# Substitutions in a minibinder against ZraR

The target is the transcriptional regulatory protein ZraR from Nitrososphaeria.

Target sequence: MGNNILIVDDDVGTALFFKICLEDVGHQVTIFNDPGSLLEEFEPGVYDLLITDIRMPRINGFELASRIRIMDSKIRICLATAFEEYYQSIIKSYSDLSFNCIIRKPINKDSFLEIVENRLKQPK

Starting binder sequence: MFLSKEEKREKLEAIFSNPEYQSGAVPAGEIVRRIFEELGIENPNLLTPTSFEYYLQLYKEDPAAGRRQIDEFVEKIAEDDARRAAQ

A model of the two together, with the target as the first chain:
Amino acid sequence: MGNNILIVDDDVGTALFFKICLEDVGHQVTIFNDPGSLLEEFEPGVYDLLITDIRMPRINGFELASRIRIMDSKIRICLATAFEEYYQSIIKSYSDLSFNCIIRKPINKDSFLEIVENRLKQPK
Amino acid sequence: MFLSKEEKREKLEAIFSNPEYQSGAVPAGEIVRRIFEELGIENPNLLTPTSFEYYLQLYKEDPAAGRRQIDEFVEKIAEDDARRAAQ
């Protein structure tokens, strides 16, 4: 049985690429192009993984991940970024959130799926 | 006047199958601008040069998945058209 995966990315095209890749291997995917919309609708216990872009207007991916973790202590979280070097010190500041899944963009389908499947094999 | 979903799909198929675009001879930003002009897109978040390159890679390496991605993108454009028409 596939996993329920959330994608949050204000770049509609990137979110659709990730969705197609994940659906091809049997996952169910829900996209939010705005983190505020997810926060209004989020139901704890429904989703297995959040994949969120880091750099988004108004609510960045670190803030989103922090709010979601308060609501759901078990959901897995992957951060997607083109700017990991820019956020390296911020990532260290959030070490208590155990951000151990970083998706560096650009990324091809096979590499993306490898990262996500490896994270899904790890405990929540 | 908004294009039909089938007209949108046909225009996108022509762009993604274009050998000059597939080769990388034309910068992705220029192709995205052409897509916006031909399909009447105003929302810059619908497609970026980076996400265009994802679409193109998928279309080249797995055409069935690439066509599904085009179909879903057409739905997003149509949703945006409907939102603008309701303003």
């Amino acid at each position: 049985m596939g996993n329920n995966i959330l994608i949050v990315d204000d770049d509609v095209g990137t979110a659709l690429f990730f969705k197609i890749c994940l659906e091809d291997v049997g996952h169910q995917v829900t996209i939010f192009n705005d983190p505020g919309s997810l926060l209004e609708e989020f139901e704890p216990g429904v989703y297995d993984l959040l994949i969120t872009d880091i750099r988004m207007p108004r609510i960045n991916g670190f803030e989103l991940a922090s709010r979601i973790r308060i609501m759901d202590s078990k959901i897995r979280i992957c951060l997607a970024t083109a700017f990991e070097e820019y956020y390296q010190s911020i990532i260290k500041s959030y070490s208590d959130l155990s951000f151990n899944c970083i998706i560096r963009k650009p990324i091809n389908k096979d590499s993306f799926l490898e990262i996500v499947e490896n994270r899904l094999k790890q405990p929540k | 006047m908004f294009l039909s979903k089938e007209e949108k799909r046909e225009k996108l198929e022509a762009i993604f199958s274009n050998p000059e675009y597939q080769s990388g001879a034309v910068p992705a930003g220029e192709i995205v601008r052409r897509i916006f002009e031909e399909l009447g897109i105003e929302n810059p978040n619908l497609l970026t040069p980076t996400s265009f390159e994802y679409y193109l890679q998928l279309y080249k390496e797995d055409p069935a998945a690439g066509r599904r991605q085009i179909d879903e993108f057409v739905e997003k454009i149509a949703e945006d058209d409907a939102r603008r028409a309701a303003q």

All structures and binding outcomes here come from computation, and none has been measured.

## Step 1

What happens with Q69W in the binder's helix 5?

Prediction: It is expected to enhance affinity greatly. Gln69 rests against target Phe17 and Ile20, whereas Trp69 covers target Gly13, Leu16 and Ile20 and hydrogen-bonds to the Gly13 backbone. The indole plausibly suits this nonpolar patch, where glycine leaves the backbone accessible. Q69W is carried forward.

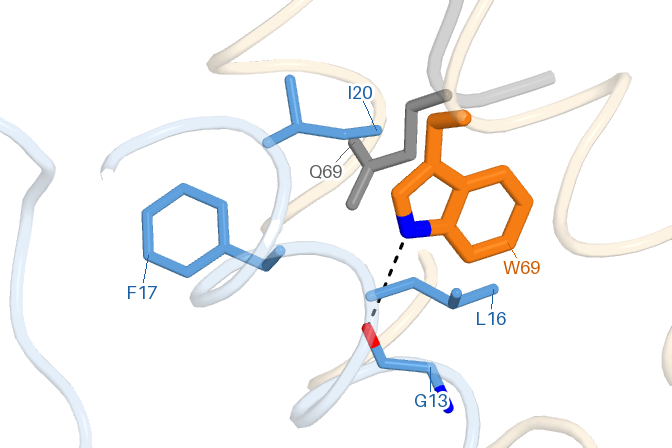
Q69W, with the old side chain in gray, the new one in orange, and target Gly13, Leu16, Phe17 and Ile20 in blue. Only one of the repeated predictions is pictured each time, with dashes for its possible hydrogen bonds; the text follows the consensus of the predictions, so the two can differ.

## Step 2

How does Q57M/W69Q/E72D, spanning helices 4 and 5, compare with the best design so far?

Prediction: The predicted effect is strongly negative. The substitutions remove Trp69, eliminate Gln57's hydrogen bond to the target Lys109 backbone, and shorten Glu72, which pairs with target Lys19. The variant cannot be placed reliably on the target. Undoing step 1 probably contributes, but the effects are not separated.

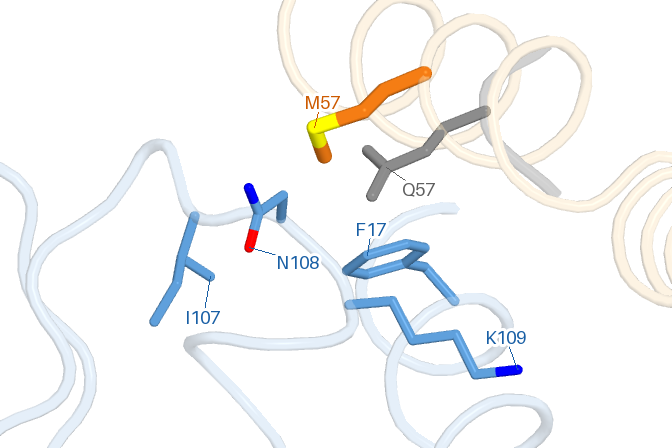
Q57M beside target Phe17, Asn108 and Lys109.

## Step 3

What does F73P do in helix 5?

Prediction: It is predicted to be severely damaging. Phe73 lies against target Leu16, and no dependable bound arrangement emerges with proline. Lacking a backbone NH, proline may distort a helix that holds several of the binder's contact residues.

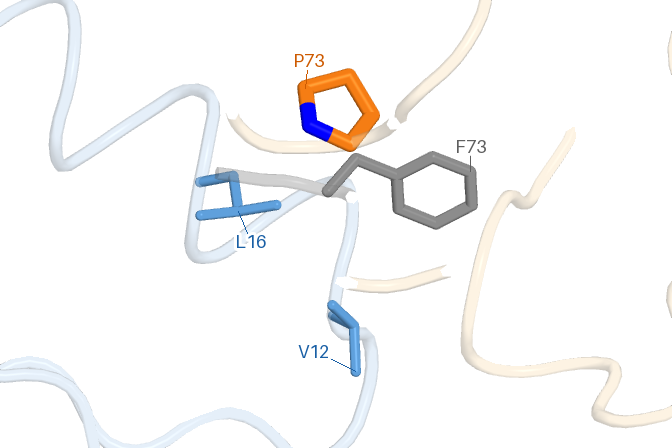
F73P near target Val12 and Leu16.

## Step 4

How does E72I, one position earlier, fare?

Prediction: Predicted binding is sharply reduced. Glu72 touches target Leu16 and forms a salt bridge with Lys19, though it also lies near the target's acidic Glu23. The variant's contacts are uncertain. Isoleucine's β-branched shape may sit poorly in this helix, so the result does not prove that the salt bridge is needed.

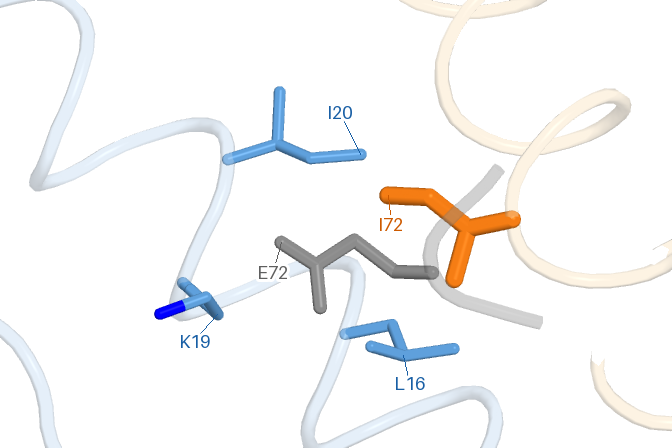
E72I with target Leu16, Lys19 and Ile20.

## Step 5

What follows from N45E in the loop before helix 4?

Prediction: This substitution is expected to hurt. The backbone hydrogen bond to target Val12 survives, but Glu45 brings a negative charge close to target Asp10. Repulsion between the carboxylates is the likely cost, and Asn45 stays.

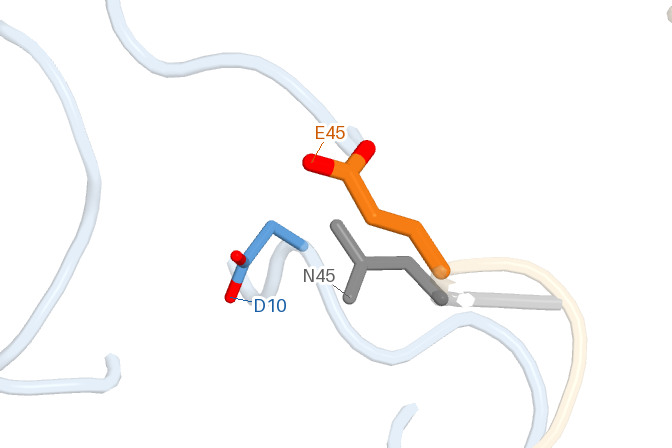
N45E next to target Asp10.

## Step 6

What is the effect of E61Y/R68I/E72W across helices 4 and 5?

Prediction: The combination is expected to reduce affinity greatly. Beforehand, Glu61 grazes target Lys109, Arg68 contacts target Ile20 and pairs with Glu23, and Glu72 pairs with target Lys19. Bulky neutral replacements may spoil both charge matching and fit, but the modelled complex is too uncertain to show how, and no single substitution can be blamed.

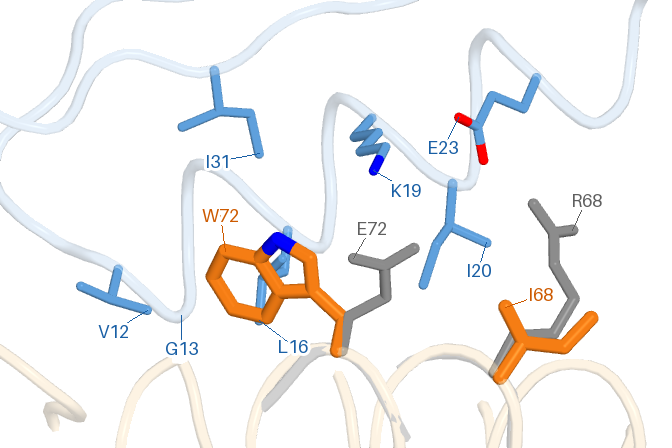
E72W and R68I overlaid on the earlier design's pose, near target Leu16, Lys19, Ile20 and Glu23.

## Step 7

What if helix 5 carries F73R?

Prediction: Arginine is expected to hurt considerably. Phe73's nonpolar contact with target Leu16 gives way to a complex with no trustworthy geometry. A charged group is probably a poor partner for that leucine.

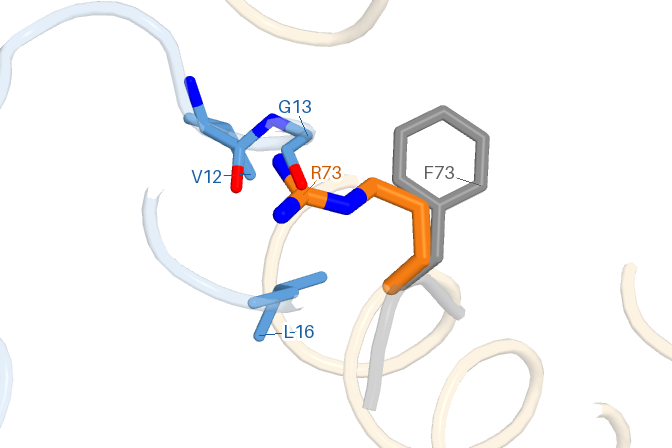
F73R superimposed on the earlier design's pose, with target Val12, Gly13 and Leu16.

## Step 8

What if the same position carries F73L?

Prediction: Leucine is expected to help. It keeps the contact with target Leu16, while binder Asn45 gains one with target Asp10. Unlike proline or arginine, leucine is both nonpolar and helix-friendly, and it may fit more easily than a phenyl ring. The best design so far becomes Q69W/F73L.

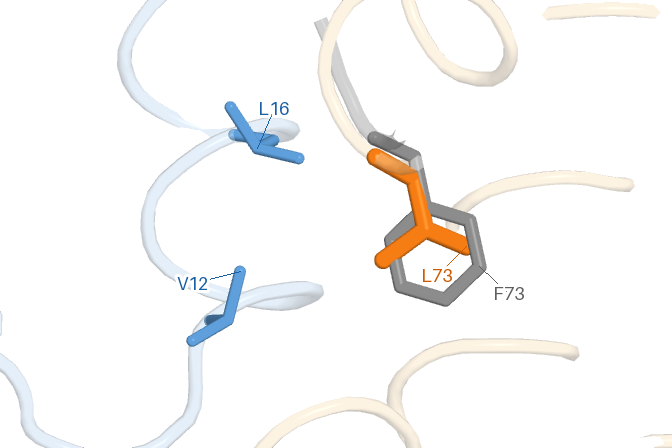
F73L beside target Val12 and Leu16.

## Step 9

How does the design respond to Y54M in helix 4?

Prediction: The predicted effect is negative. Tyr54 contacts target Thr14 and Phe17 and hydrogen-bonds to the Ile107 backbone. Met54 keeps Phe17 and reaches target Lys105 and Pro106, but loses that bond. Binder Gln57 also loses its hold on target Phe17 and the Lys109 backbone. In this setting the losses seem to outweigh the gains, which include a backbone hydrogen bond between binder Leu46 and target Gly13.

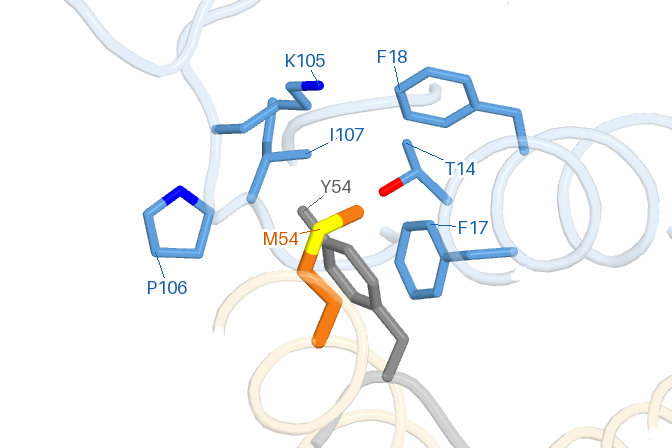
Y54M among target Thr14, Phe17, Lys105, Pro106 and Ile107.

## Step 10

What comes of S51Q/L58M/K76Q in helices 4 and 5?

Prediction: This set is predicted to be highly damaging. Ser51 hydrogen-bonds to target Asp11 and sits against Gly13, Leu58 meets target Phe17 and Ile20, and Lys76 reaches target Val12 and Asn33. The variant finds no convincing placement. Glutamine may be too large for Ser51's niche, although that substitution is not tested alone.

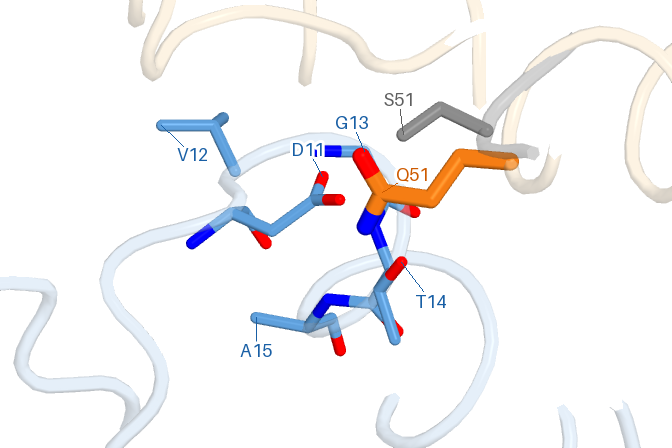
S51Q placed on the earlier design's pose, near target Asp11, Gly13 and Thr14.

## Step 11

Does Y55M in helix 4 change anything?

Prediction: Predicted binding is reduced. Neither side chain touches the target consistently here, so direct contacts do not explain the result. The effect may be indirect: despite some gains elsewhere, binder Gln57 loses target Phe17 and its bond to Lys109, and binder Leu58 loses target Ile20.

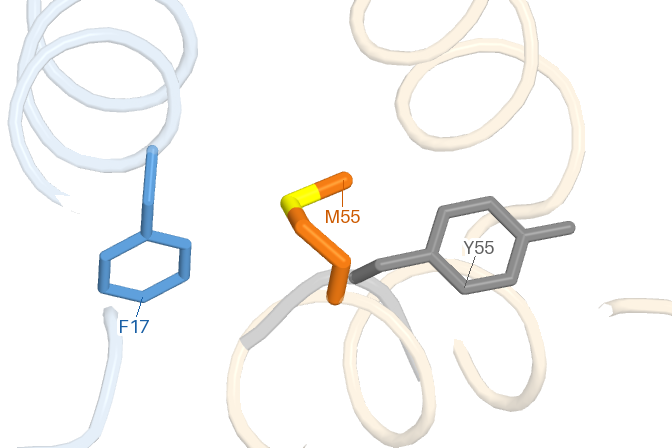
Y55M with target Phe17.

## Step 12

Where does Y54W in helix 4 leave the design?

Prediction: It is expected to reduce affinity. Trp54 retains target Thr14 and Phe17 and adds Pro106, but lacks tyrosine's hydrogen bond to the target Ile107 backbone. Binder Leu58 also leaves target Ile20, and binder Glu61 loses a salt bridge to target Lys109. The larger ring may shift helix 4. Q69W/F73L remains the best design so far.

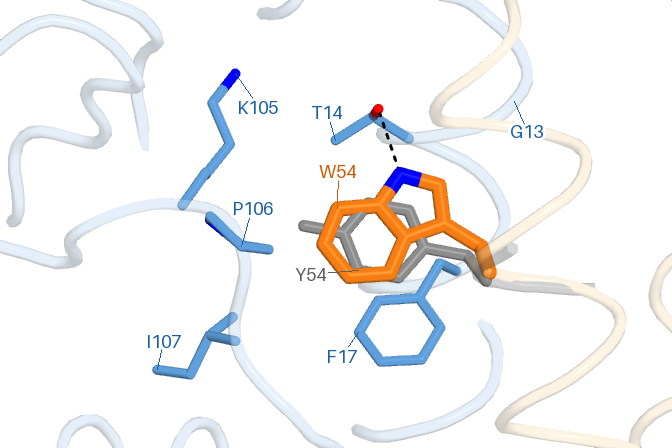
Y54W against target Thr14, Phe17, Pro106 and Ile107.

## Step 13

What results from Y54M/Y55M/W69A across helices 4 and 5?

Prediction: Predicted binding is improved. Met54 trades tyrosine's hydrogen bond for packing across target Thr14, Phe17, Lys105, Pro106 and Ile107. Met55 now touches target Gly13, which Trp69 previously covered, while Ala69 only brushes target Ile20. Binder Leu46 gains a backbone hydrogen bond to target Gly13, Thr50 meets target Pro106, and Ser51 meets target Thr14, although binder Asn45 and Gln57 lose some packing.

Each methionine alone is predicted to hurt with Trp69 present, so removing the indole may give helix 4 room to settle. W69A is never tested alone, and the gain belongs to the set. All three are carried forward, along with F73L.

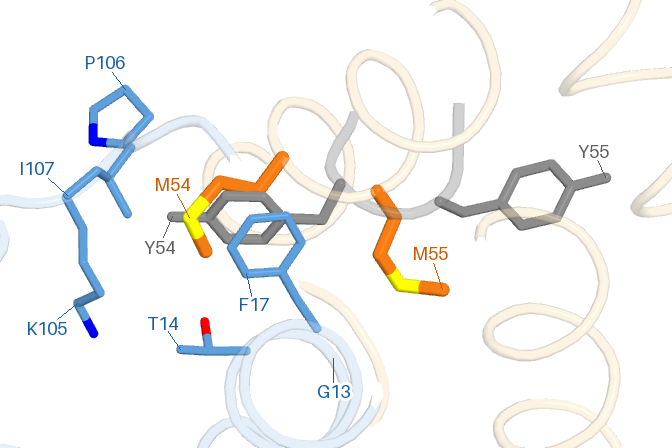
Y54M and Y55M with target Gly13, Thr14, Phe17, Lys105, Pro106 and Ile107.

## Step 14

How does K76F in helix 5 compare with the best design so far?

Prediction: Predicted binding is essentially unchanged. Phe76 keeps lysine's contact with target Val12 and adds Leu16. Binder Glu72 and Leu73 already cover that leucine, so further packing may offer little. Lys76 stays.

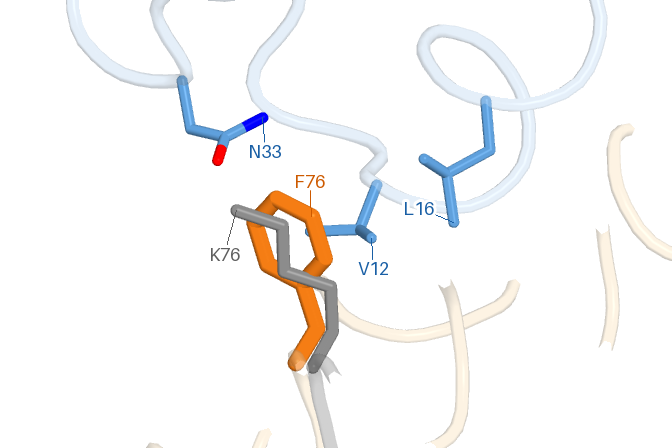
K76F near target Val12, Leu16 and Asn33.

## Step 15

What does D62E do in the loop between helices 4 and 5?

Prediction: It is predicted to be tolerated, without clear gain. Both acids form a salt bridge with target Lys109 and lie near Asp24. Glutamate adds packing against Lys109 but also approaches target Asp110, so the benefit and the repulsion may cancel. Asp62 is retained.

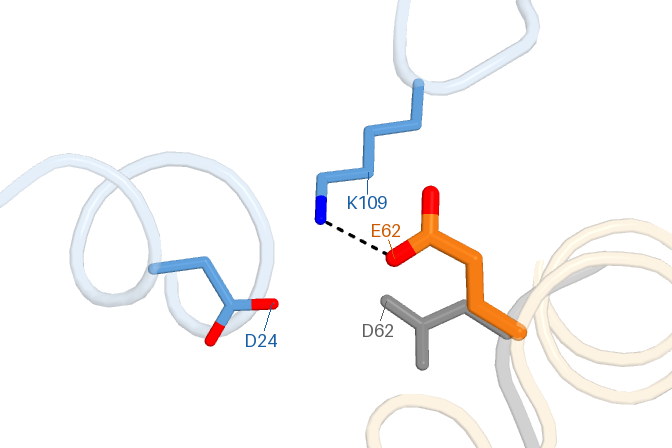
D62E with target Asp24 and Lys109.

## Step 16

What is expected of A65S in helix 5?

Prediction: The predicted effect is about neutral. Ala65 scarcely reaches target Ile20 and Asp24. Ser65 hydrogen-bonds to that aspartate, and binder Arg68 gains contact with target Ile20. The new bond may simply replace one to water, and the substitution is not kept.

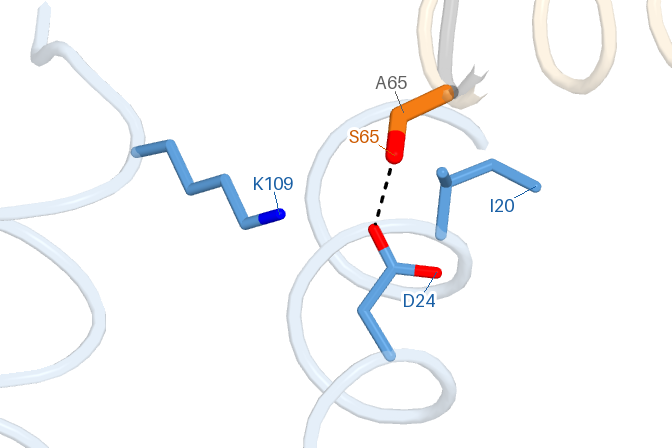
A65S beside target Ile20, Asp24 and Lys109.

## Step 17

How does L46I/L58Y/L73S, involving a loop and both contact helices, perform?

Prediction: Together they are expected to hurt. Tyr58 keeps leucine's contacts with target Phe17 and Lys109, adds Ile20 and Cys21, and hydrogen-bonds to target Asp24. However, Ile46 loses target Val12, Ser73 hardly reaches target Leu16, and binder Asp62 loses its salt bridge to target Lys109. These losses plausibly outweigh tyrosine's new contacts, though the individual effects are unknown.

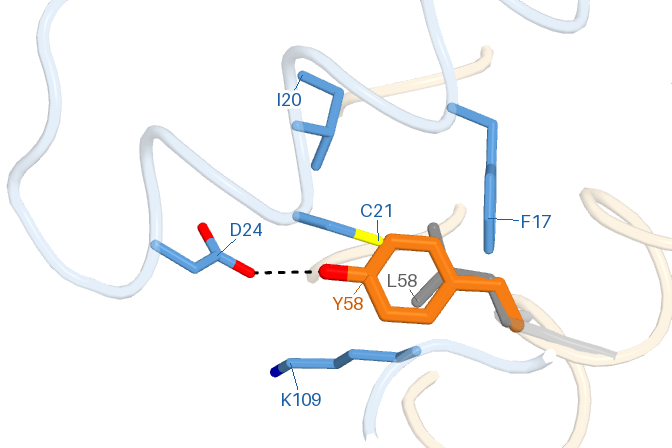
L58Y among target Phe17, Ile20, Cys21, Asp24 and Lys109.

## Step 18

What about L46Y/M54S/E72L in the same three segments?

Prediction: This combination is predicted to be damaging. Tyr46 preserves the contacts with target Val12 and Gly13, and Leu72 replaces the salt bridge to target Lys19 with packing. Ser54 keeps target Phe17 and hydrogen-bonds to the Ile107 backbone, but gives up target Thr14, Lys105 and Pro106. That reduced coverage is a possible cause, though it is not isolated.

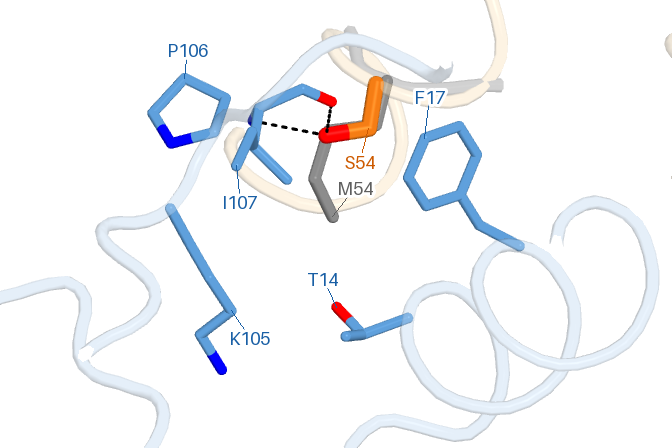
M54S with target Thr14, Phe17, Lys105, Pro106 and Ile107.

## Step 19

What happens with V26T/E72A/E79R, in a loop and helix 5?

Prediction: Predicted binding is roughly unchanged. Binder positions 26 and 79 make no lasting target contact before or after. Ala72 keeps target Leu16 and loses Ile20 and the Lys19 salt bridge, but also removes a negative charge near target Glu23. Binder Met55 and Lys76 gain contact with target Leu16. The salt bridge appears dispensable in this setting. The set is not adopted.

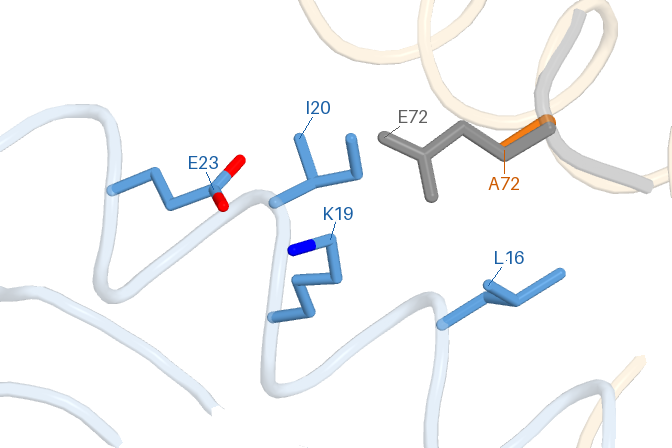
E72A near target Leu16, Lys19, Ile20 and Glu23.

## The final design

The best design overall comes from step 13 and carries Y54M/Y55M/Q69A/F73L relative to the start. Its predicted binding is greatly improved, and its interface is modelled with confidence.

Final sequence: MFLSKEEKREKLEAIFSNPEYQSGAVPAGEIVRRIFEELGIENPNLLTPTSFEMMLQLYKEDPAAGRRAIDELVEKIAEDDARRAAQ

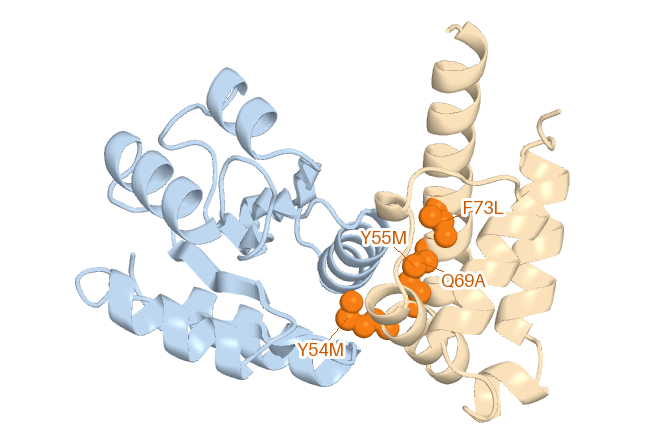
The final complex, with the target pale blue, the binder pale orange, and side chains that differ from the start as orange spheres.

## What this target wants from a binder

The predictions favor nonpolar coverage of the target helix running from Val12 to Ile20, extended to Pro106. Binder Leu46 covers target Val12, Leu58 covers target Phe17, and Leu73 covers target Leu16. Binder positions 54, 55 and 69 are best chosen together: two tyrosines suit a large Trp69, but two flexible methionines with a small Ala69 are predicted to do better.

Around this core, the favored design hydrogen-bonds to target Asp11 through the small polar Thr48 and Ser51, and to target Val12 and Gly13 through the backbone of binder residues 45 and 46. Binder Asp62 pairs with target Lys109, and binder Arg68 with target Asp24. Binder position 72 accepts glutamate or, in one combination, alanine.

The predictions argue against an acid at binder position 45, isoleucine at 72, proline or arginine at 73, and tryptophan at 54. Combinations that enlarge Ser51, shrink position 54 or 73 to serine, or replace several charged residues with bulky neutral ones also fare poorly. Extra contacts at binder positions 62, 65 and 76 bring no clear predicted benefit.